# Mutating a minibinder against a PF11213 family protein

The target is a PF11213 family protein from Bacillota, or possibly one domain of it.

Target sequence: MKELIIDRFEEGYVVCETPEGQFDALPRKNLPPEAEEGSVLLVQDDGTIMVDIDKTLRRRAANMYRLKNMLCKRKEQ

Starting binder sequence: GPTLDELLDRIEKIAEMQGKSRKKKIKLVKEELKKFSSVMSEKQKKEVKKIVEKAEKGEIGIMDFFMDIVKVLLSPQ

Modelled complex:
Amino acid sequence: MKELIIDRFEEGYVVCETPEGQFDALPRKNLPPEAEEGSVLLVQDDGTIMVDIDKTLRRRAANMYRLKNMLCKRKEQ
Amino acid sequence: GPTLDELLDRIEKIAEMQGKSRKKKIKLVKEELKKFSSVMSEKQKKEVKKIVEKAEKGEIGIMDFFMDIVKVLLSPQ
Repeated sequence: MKELIIDRFEEGYVVCETPEGQFDALPRKNLPPEAEEGSVLLVQDDGTIMVDIDKTLRRRAANMYRLKNMLCKRKEQ
Repeated sequence: GPTLDELLDRIEKIAEMQGKSRKKKIKLVKEELKKFSSVMSEKQKKEVKKIVEKAEKGEIGIMDFFMDIVKVLLSPQ
């Protein structure tokens, strides 16, 4: 099972990033309909692609928490 | 008059938007940076321009885009 993170959609394919920092491309037709930029994809050994919704939301929340922490010190005046 | 805190608030709100593509979010940030040009040093303007160009080329992900922009705006001039 491989994990990929969607970076962006192109015509006919989606560009993803591996945990190792490499970029890979997947055909758009192979993606579940809920896939969007920032989705965590699980690519199974048989080639089935699923969105890990819980990890997608946790990763998004962690990223926003980091951003808000950076901003917090300035918003206190 | 326009303030750095106001610019940072606008950027935070854009980062939180759901259902908007990376392309739209980048465009909205560019518009806010233009409106608030007066609150940035020449060094900051140059650095944010580079970050926008990298994001438009797909060289950084959307959250890295927001984090890098905020880091520049919060840096000492």

All structures and binding effects described here are computed, not measured.

## The loop near target Glu37

Binder Ser21 lies in a loop and only grazes target Glu37. What does Ser21Lys do?

Result: Predicted affinity is about the same. Lysine also just brushes Glu37, forming no salt bridge. Only mutations predicted to help are carried forward, so the starting design stays.

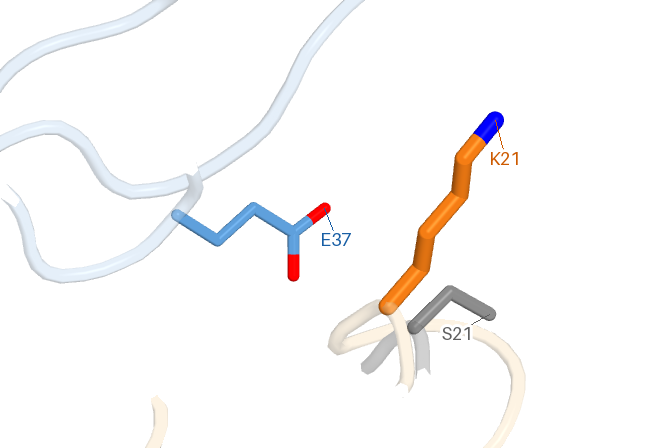
Ser21Lys beside target Glu37, with the old side chain gray, the new one orange and the target blue. These views use one predicted model apiece and draw its polar contacts as dashes; the discussion ignores those that don't recur across predictions.

## In and around the patch facing target Leu67, Met70 and Leu71

Binder Leu8, in helix 1, rests on target Leu71, while binder Leu74, in helix 4, meets target Met70 and Arg74. How does Leu8Ile+Leu74Tyr fare?

Result: The pair is expected to reduce affinity. The mutant cannot be placed reliably on the target, so contacts offer no explanation, and neither mutation can be blamed alone.

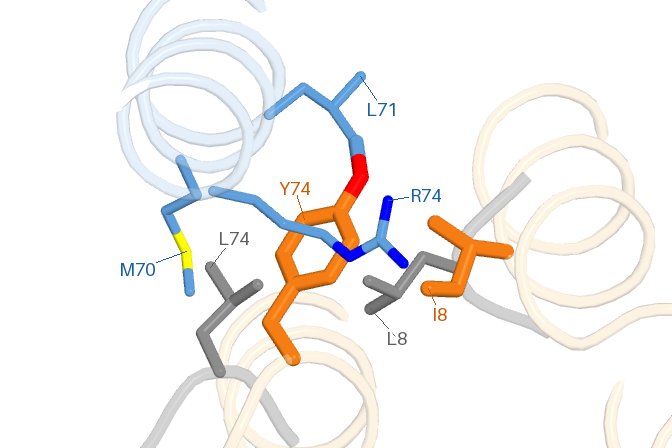
Leu8Ile+Leu74Tyr with target Met70, Leu71 and Arg74.

Binder Val70, in helix 4, touches target Leu67, Met70 and Leu71. What follows from Val70Met?

Result: It is predicted to be harmless. Methionine keeps only the Leu71 contact, suggesting some latitude in how a hydrophobic side chain fits here.

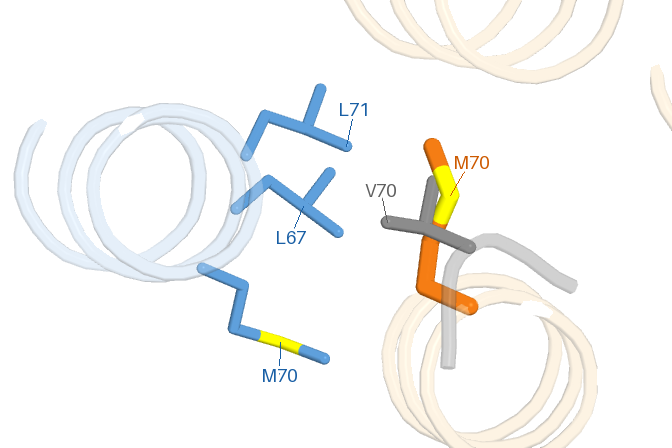
Val70Met with target Leu67, Met70 and Leu71.

Binder Phe66, also in helix 4, makes marginal contact with target Leu67. What about Phe66Lys?

Result: Predicted affinity is far lower, and no dependable bound structure emerges. Phenylalanine may support the binder's own hydrophobic core, where a charge would be costly.

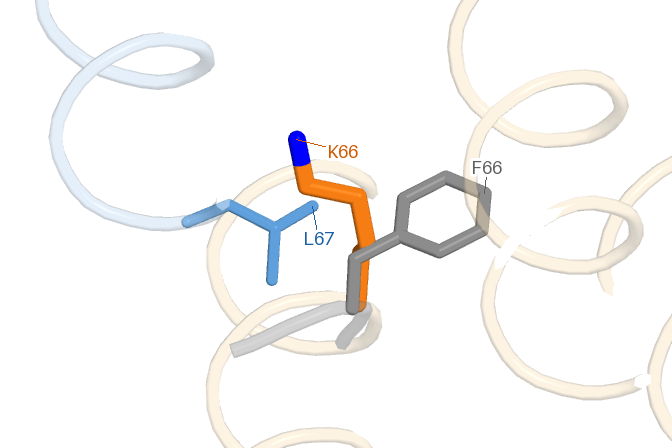
Phe66Lys with target Leu67.

Binder Asp64, in helix 4, has no lasting partner on the target. Does Asp64Thr matter?

Result: Predicted affinity hardly moves. Threonine finds no partner either, so the negative charge appears dispensable.

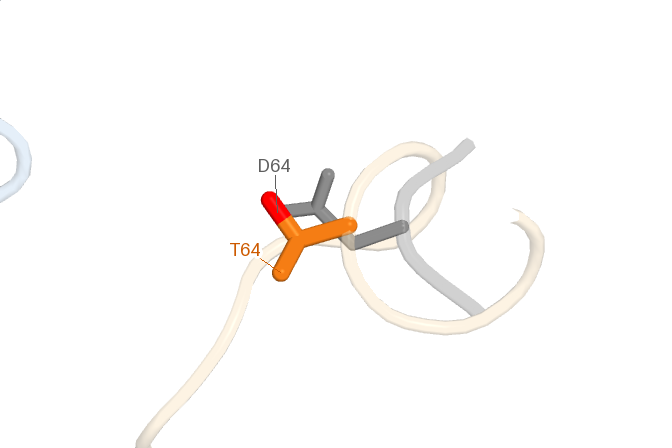
Asp64Thr, with no target residue near enough to draw.

Binder Asp9, in helix 1, likewise lacks a consistent target contact. What is the effect of Asp9Ile?

Result: The mutation is predicted to be harmless. Isoleucine does not engage the target, so its hydrophobic surface presumably goes unused.

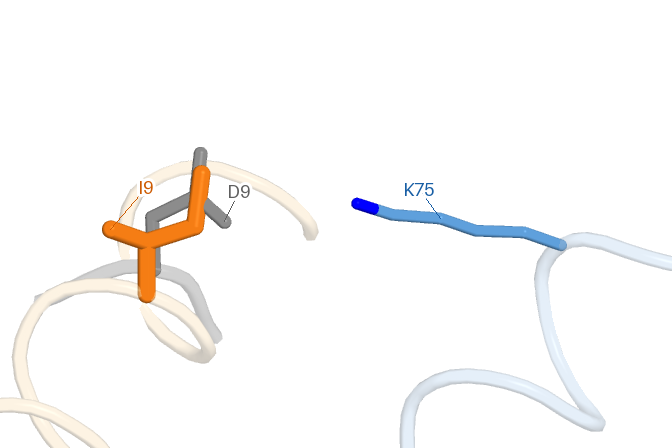
Asp9Ile with target Lys75.

Binder loop residue Gln18 lies against target Arg60, and binder Leu74 against target Met70 and Arg74. How does Gln18Leu+Leu74Gln compare?

Result: Predicted affinity is essentially unchanged. Leu18 lets go of Arg60, while Gln74 trades packing for a hydrogen bond to the Met70 backbone. The old contacts may be modest contributors, or the new bond may offset their loss.

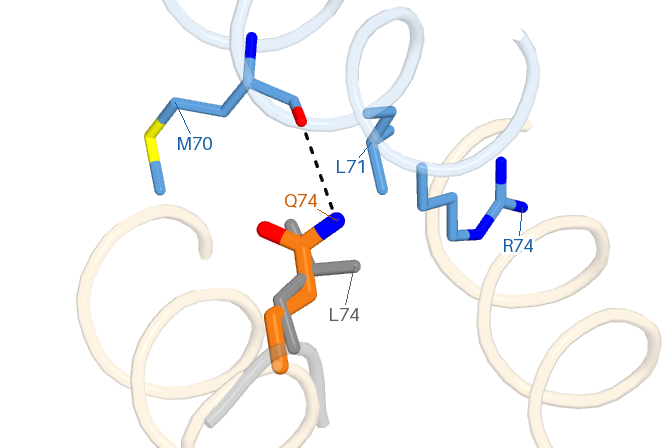
Leu74Gln with target Met70, Leu71 and Arg74.

Binder Met67, in helix 4, sits against target Arg66, Leu67 and Met70. What does Met67Phe do?

Result: Predicted affinity increases greatly, and this mutant becomes the best design so far. Phenylalanine keeps target Arg66 and Leu67 and exchanges Met70 for Asn63. Its broad, rigid ring probably fits this stretch of helix better than flexible methionine. The gain comes even though binder Asp64 now lies near the like charge of target Glu17.

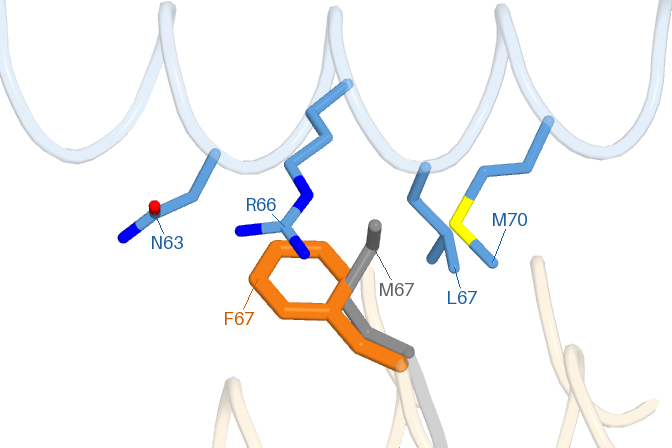
Met67Phe with target Asn63, Arg66, Leu67 and Met70.

## The target helix and the strand bearing Asp7

With Phe67 in place, binder Ile62 in helix 4 only skims target Asp7. What happens with Ile62Leu?

Result: Predicted affinity stays level. Leucine is chemically similar and makes the same faint contact.

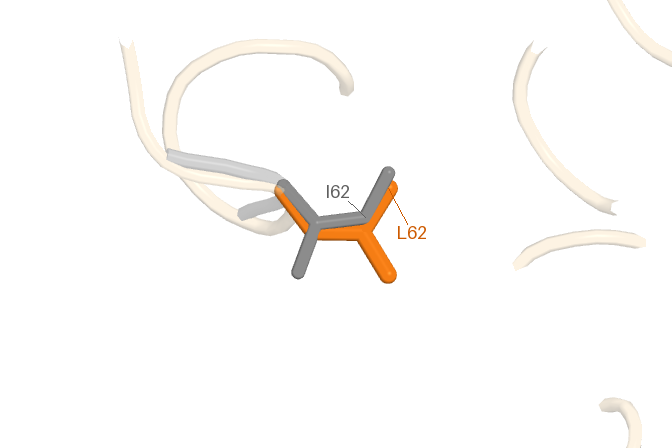
Ile62Leu, with no target residue close enough to show.

Binder Glu16, in helix 1, forms a salt bridge with target Lys68. How does Glu16Ser fare?

Result: It is predicted to be harmless. Ser16 and binder Ala15 settle against target Met64. The bridge disappears, as do those from binder Glu12 to target Lys68 and binder Asp9 to target Arg74. Such bridges may add little because water competes for the charges.

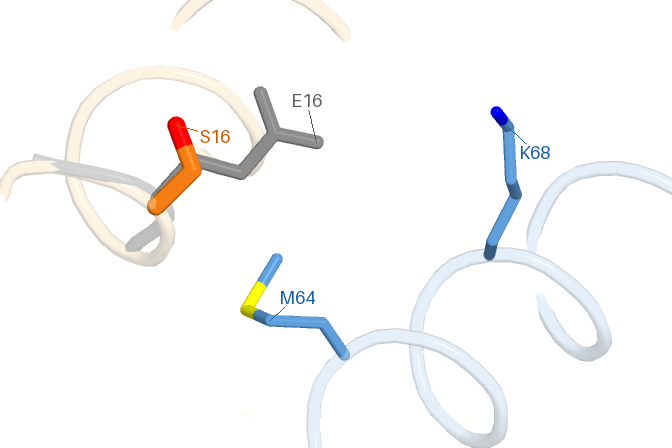
Glu16Ser with target Met64 and Lys68.

Binder Phe66 still scarcely reaches target Leu67. What does Phe66Ile do?

Result: Little change in affinity is expected. Isoleucine makes fuller contact with Leu67, while some salt bridges elsewhere lapse. Taken with the lysine mutant, this suggests that position 66 needs hydrophobicity but not necessarily a ring.

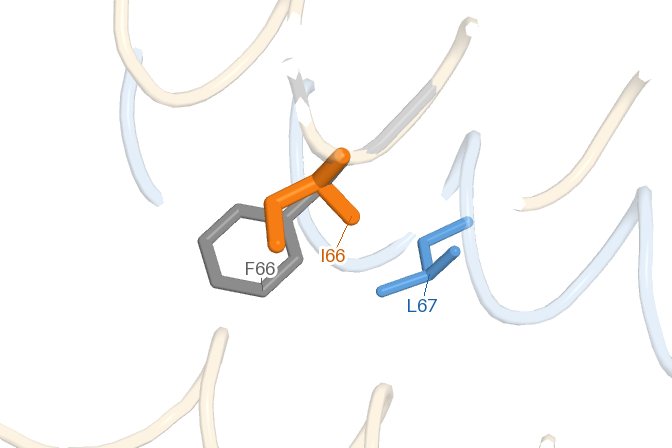
Phe66Ile with target Leu67.

Binder Phe67 covers target Asn63, Arg66 and Leu67. What follows from Phe67Ile?

Result: Predicted affinity decreases sharply. Isoleucine touches target Arg66, Leu67 and Met70, as methionine did, and misses Asn63. Hydrophobicity alone seems insufficient here, and the ring's shape and reach probably matter.

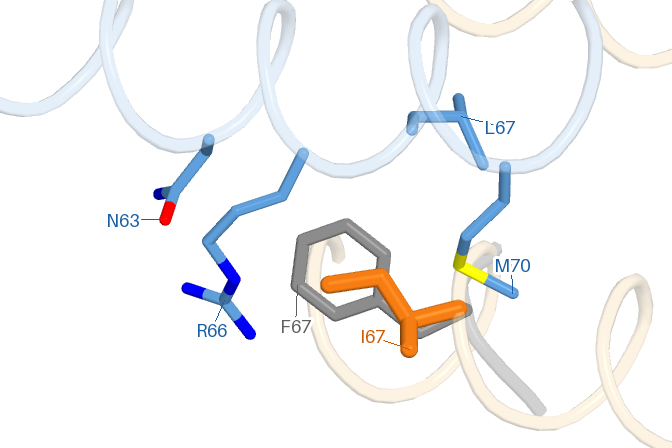
Phe67Ile with target Asn63, Arg66, Leu67 and Met70.

Binder Arg22, in helix 2, lies against target Asp7, Arg8 and Glu37, with a salt bridge to Asp7 and a backbone hydrogen bond to Glu37. Binder Asp64 is near target Glu17. What does Arg22Met+Asp64Ala do?

Result: The pair is predicted to be very harmful. Met22 retains only the backbone bond, and Ala64 has no stable contact. Since Asp64Thr was tolerated earlier, losing arginine's bridge and packing is the likelier cause, though no mutant isolates it.

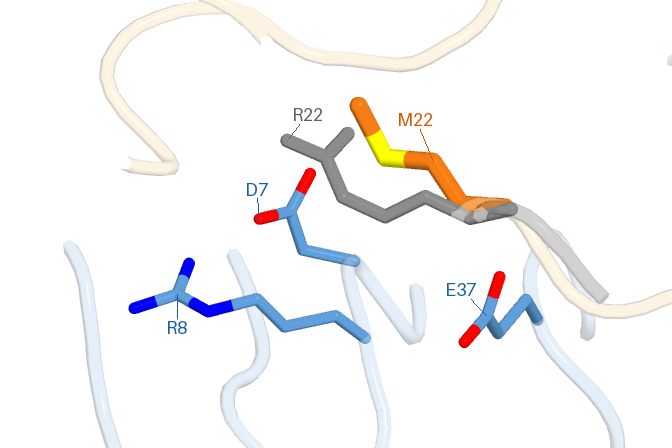
Arg22Met with target Asp7, Arg8 and Glu37.

## Binder helix 1 and the target's basic residues

Binder Glu12 pairs with the charge of target Lys68 and leans on target Leu71. How does Glu12Ser compare?

Result: Predicted affinity is similar. Serine only brushes target Leu67 and Leu71, again suggesting that a bridge to Lys68 is optional.

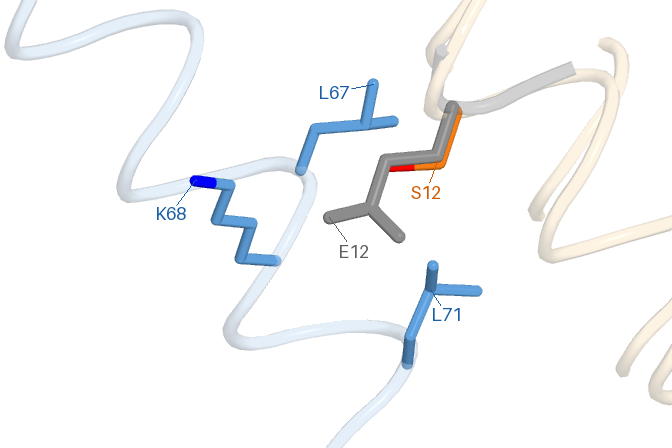
Glu12Ser with target Leu67, Lys68 and Leu71.

In the best design so far, binder Leu8 touches target Leu71 and Arg74. What is the effect of Leu8Glu?

Result: The mutation is predicted to be harmless. Glutamate still rests on Leu71 and bridges to Arg74, while binder Asp9 loses its own bridge to that arginine. The exchange may roughly balance out.

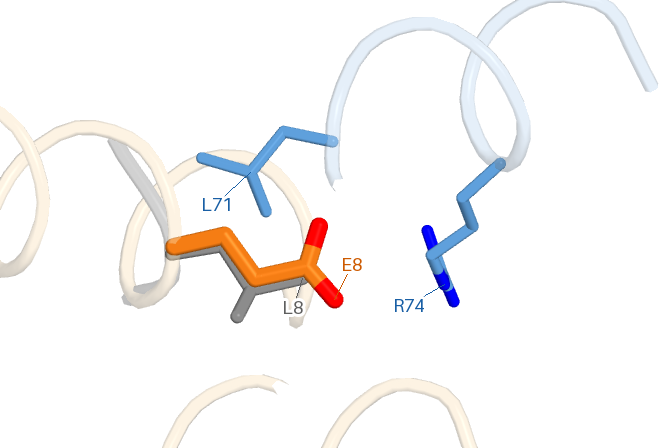
Leu8Glu with target Leu71 and Arg74.

Binder Glu12 contacts target Lys68 and Leu71, while binder Lys71, in helix 4, grazes target Met70. What does Glu12Lys+Lys71Asp do?

Result: The pair is expected to enhance affinity, and both mutations join Phe67 in the best design so far. Lys12 keeps the Leu71 contact, and Asp71 still only grazes Met70. The bridges to Lys68 vanish, but binder Glu16 and Gln18 engage target Arg60, and binder Leu4 replaces Leu8 and Asp9 at target Arg74. A small resettling of helix 1 may explain the gain, which cannot be assigned to either mutation alone.

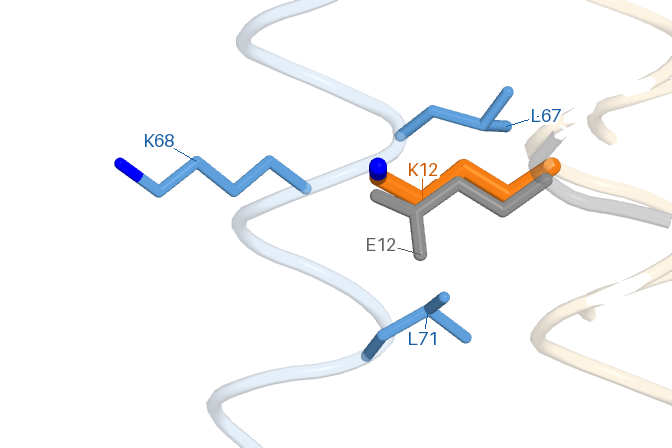
Glu12Lys with target Leu67, Lys68 and Leu71.

Binder Glu16 now touches target Met64 and makes a backbone hydrogen bond to target Arg60. Binder loop residue Ile60 skims target Asp7 and Phe23. How does Glu16Gln+Ile60Leu fare?

Result: Predicted affinity is lower. Gln16 keeps Met64 and Leu60 remains peripheral, but binder residues 16 and 18 both lose Arg60. That loss may contribute, although Glu16Ser was tolerated in a design lacking those contacts, and an effect of Leu60 cannot be excluded.

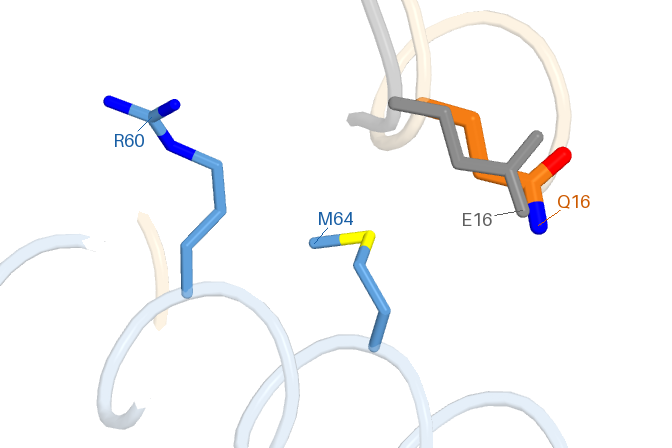
Glu16Gln with target Arg60 and Met64.

## The whole interface

The best design overall carries Glu12Lys+Met67Phe+Lys71Asp. Its interface is modelled with confidence, and its predicted affinity is far higher than that of the starting design.

Final binder sequence: GPTLDELLDRIKKIAEMQGKSRKKKIKLVKEELKKFSSVMSEKQKKEVKKIVEKAEKGEIGIMDFFFDIVDVLLSPQ

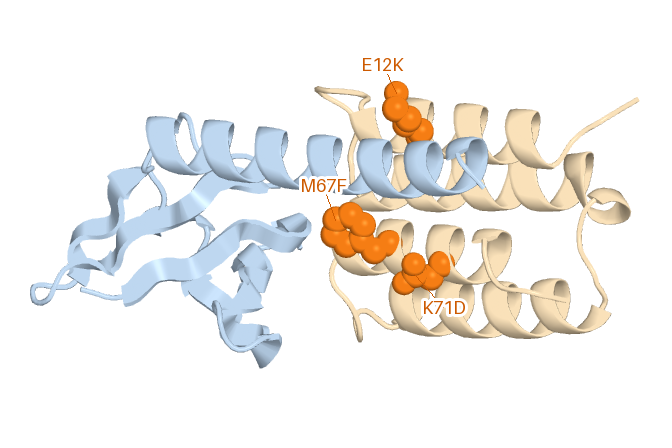
The final complex, with the target pale blue, the binder pale orange and the mutated side chains as orange spheres.

The predictions most clearly favor phenylalanine at binder position 67, against target Asn63, Arg66 and Leu67. Around it, binder Leu4, Leu8, Met63, Val70 and Leu74 supply hydrophobic packing along the target helix, though positions 8, 70 and 74 accept some substitutions. Binder position 66 appears to need a hydrophobic residue, with phenylalanine or isoleucine serving.

Among polar binder residues, the predictions favor keeping Arg22 against target Asp7, keeping Glu16 and Gln18 by target Arg60, and combining Lys12 with Asp71, although all of this rests on paired mutations. Salt bridges to target Lys68 appear expendable. The predictions argue against lysine at binder position 66, methionine or isoleucine at 67, and the pairs Leu8Ile+Leu74Tyr, Arg22Met+Asp64Ala and Glu16Gln+Ile60Leu.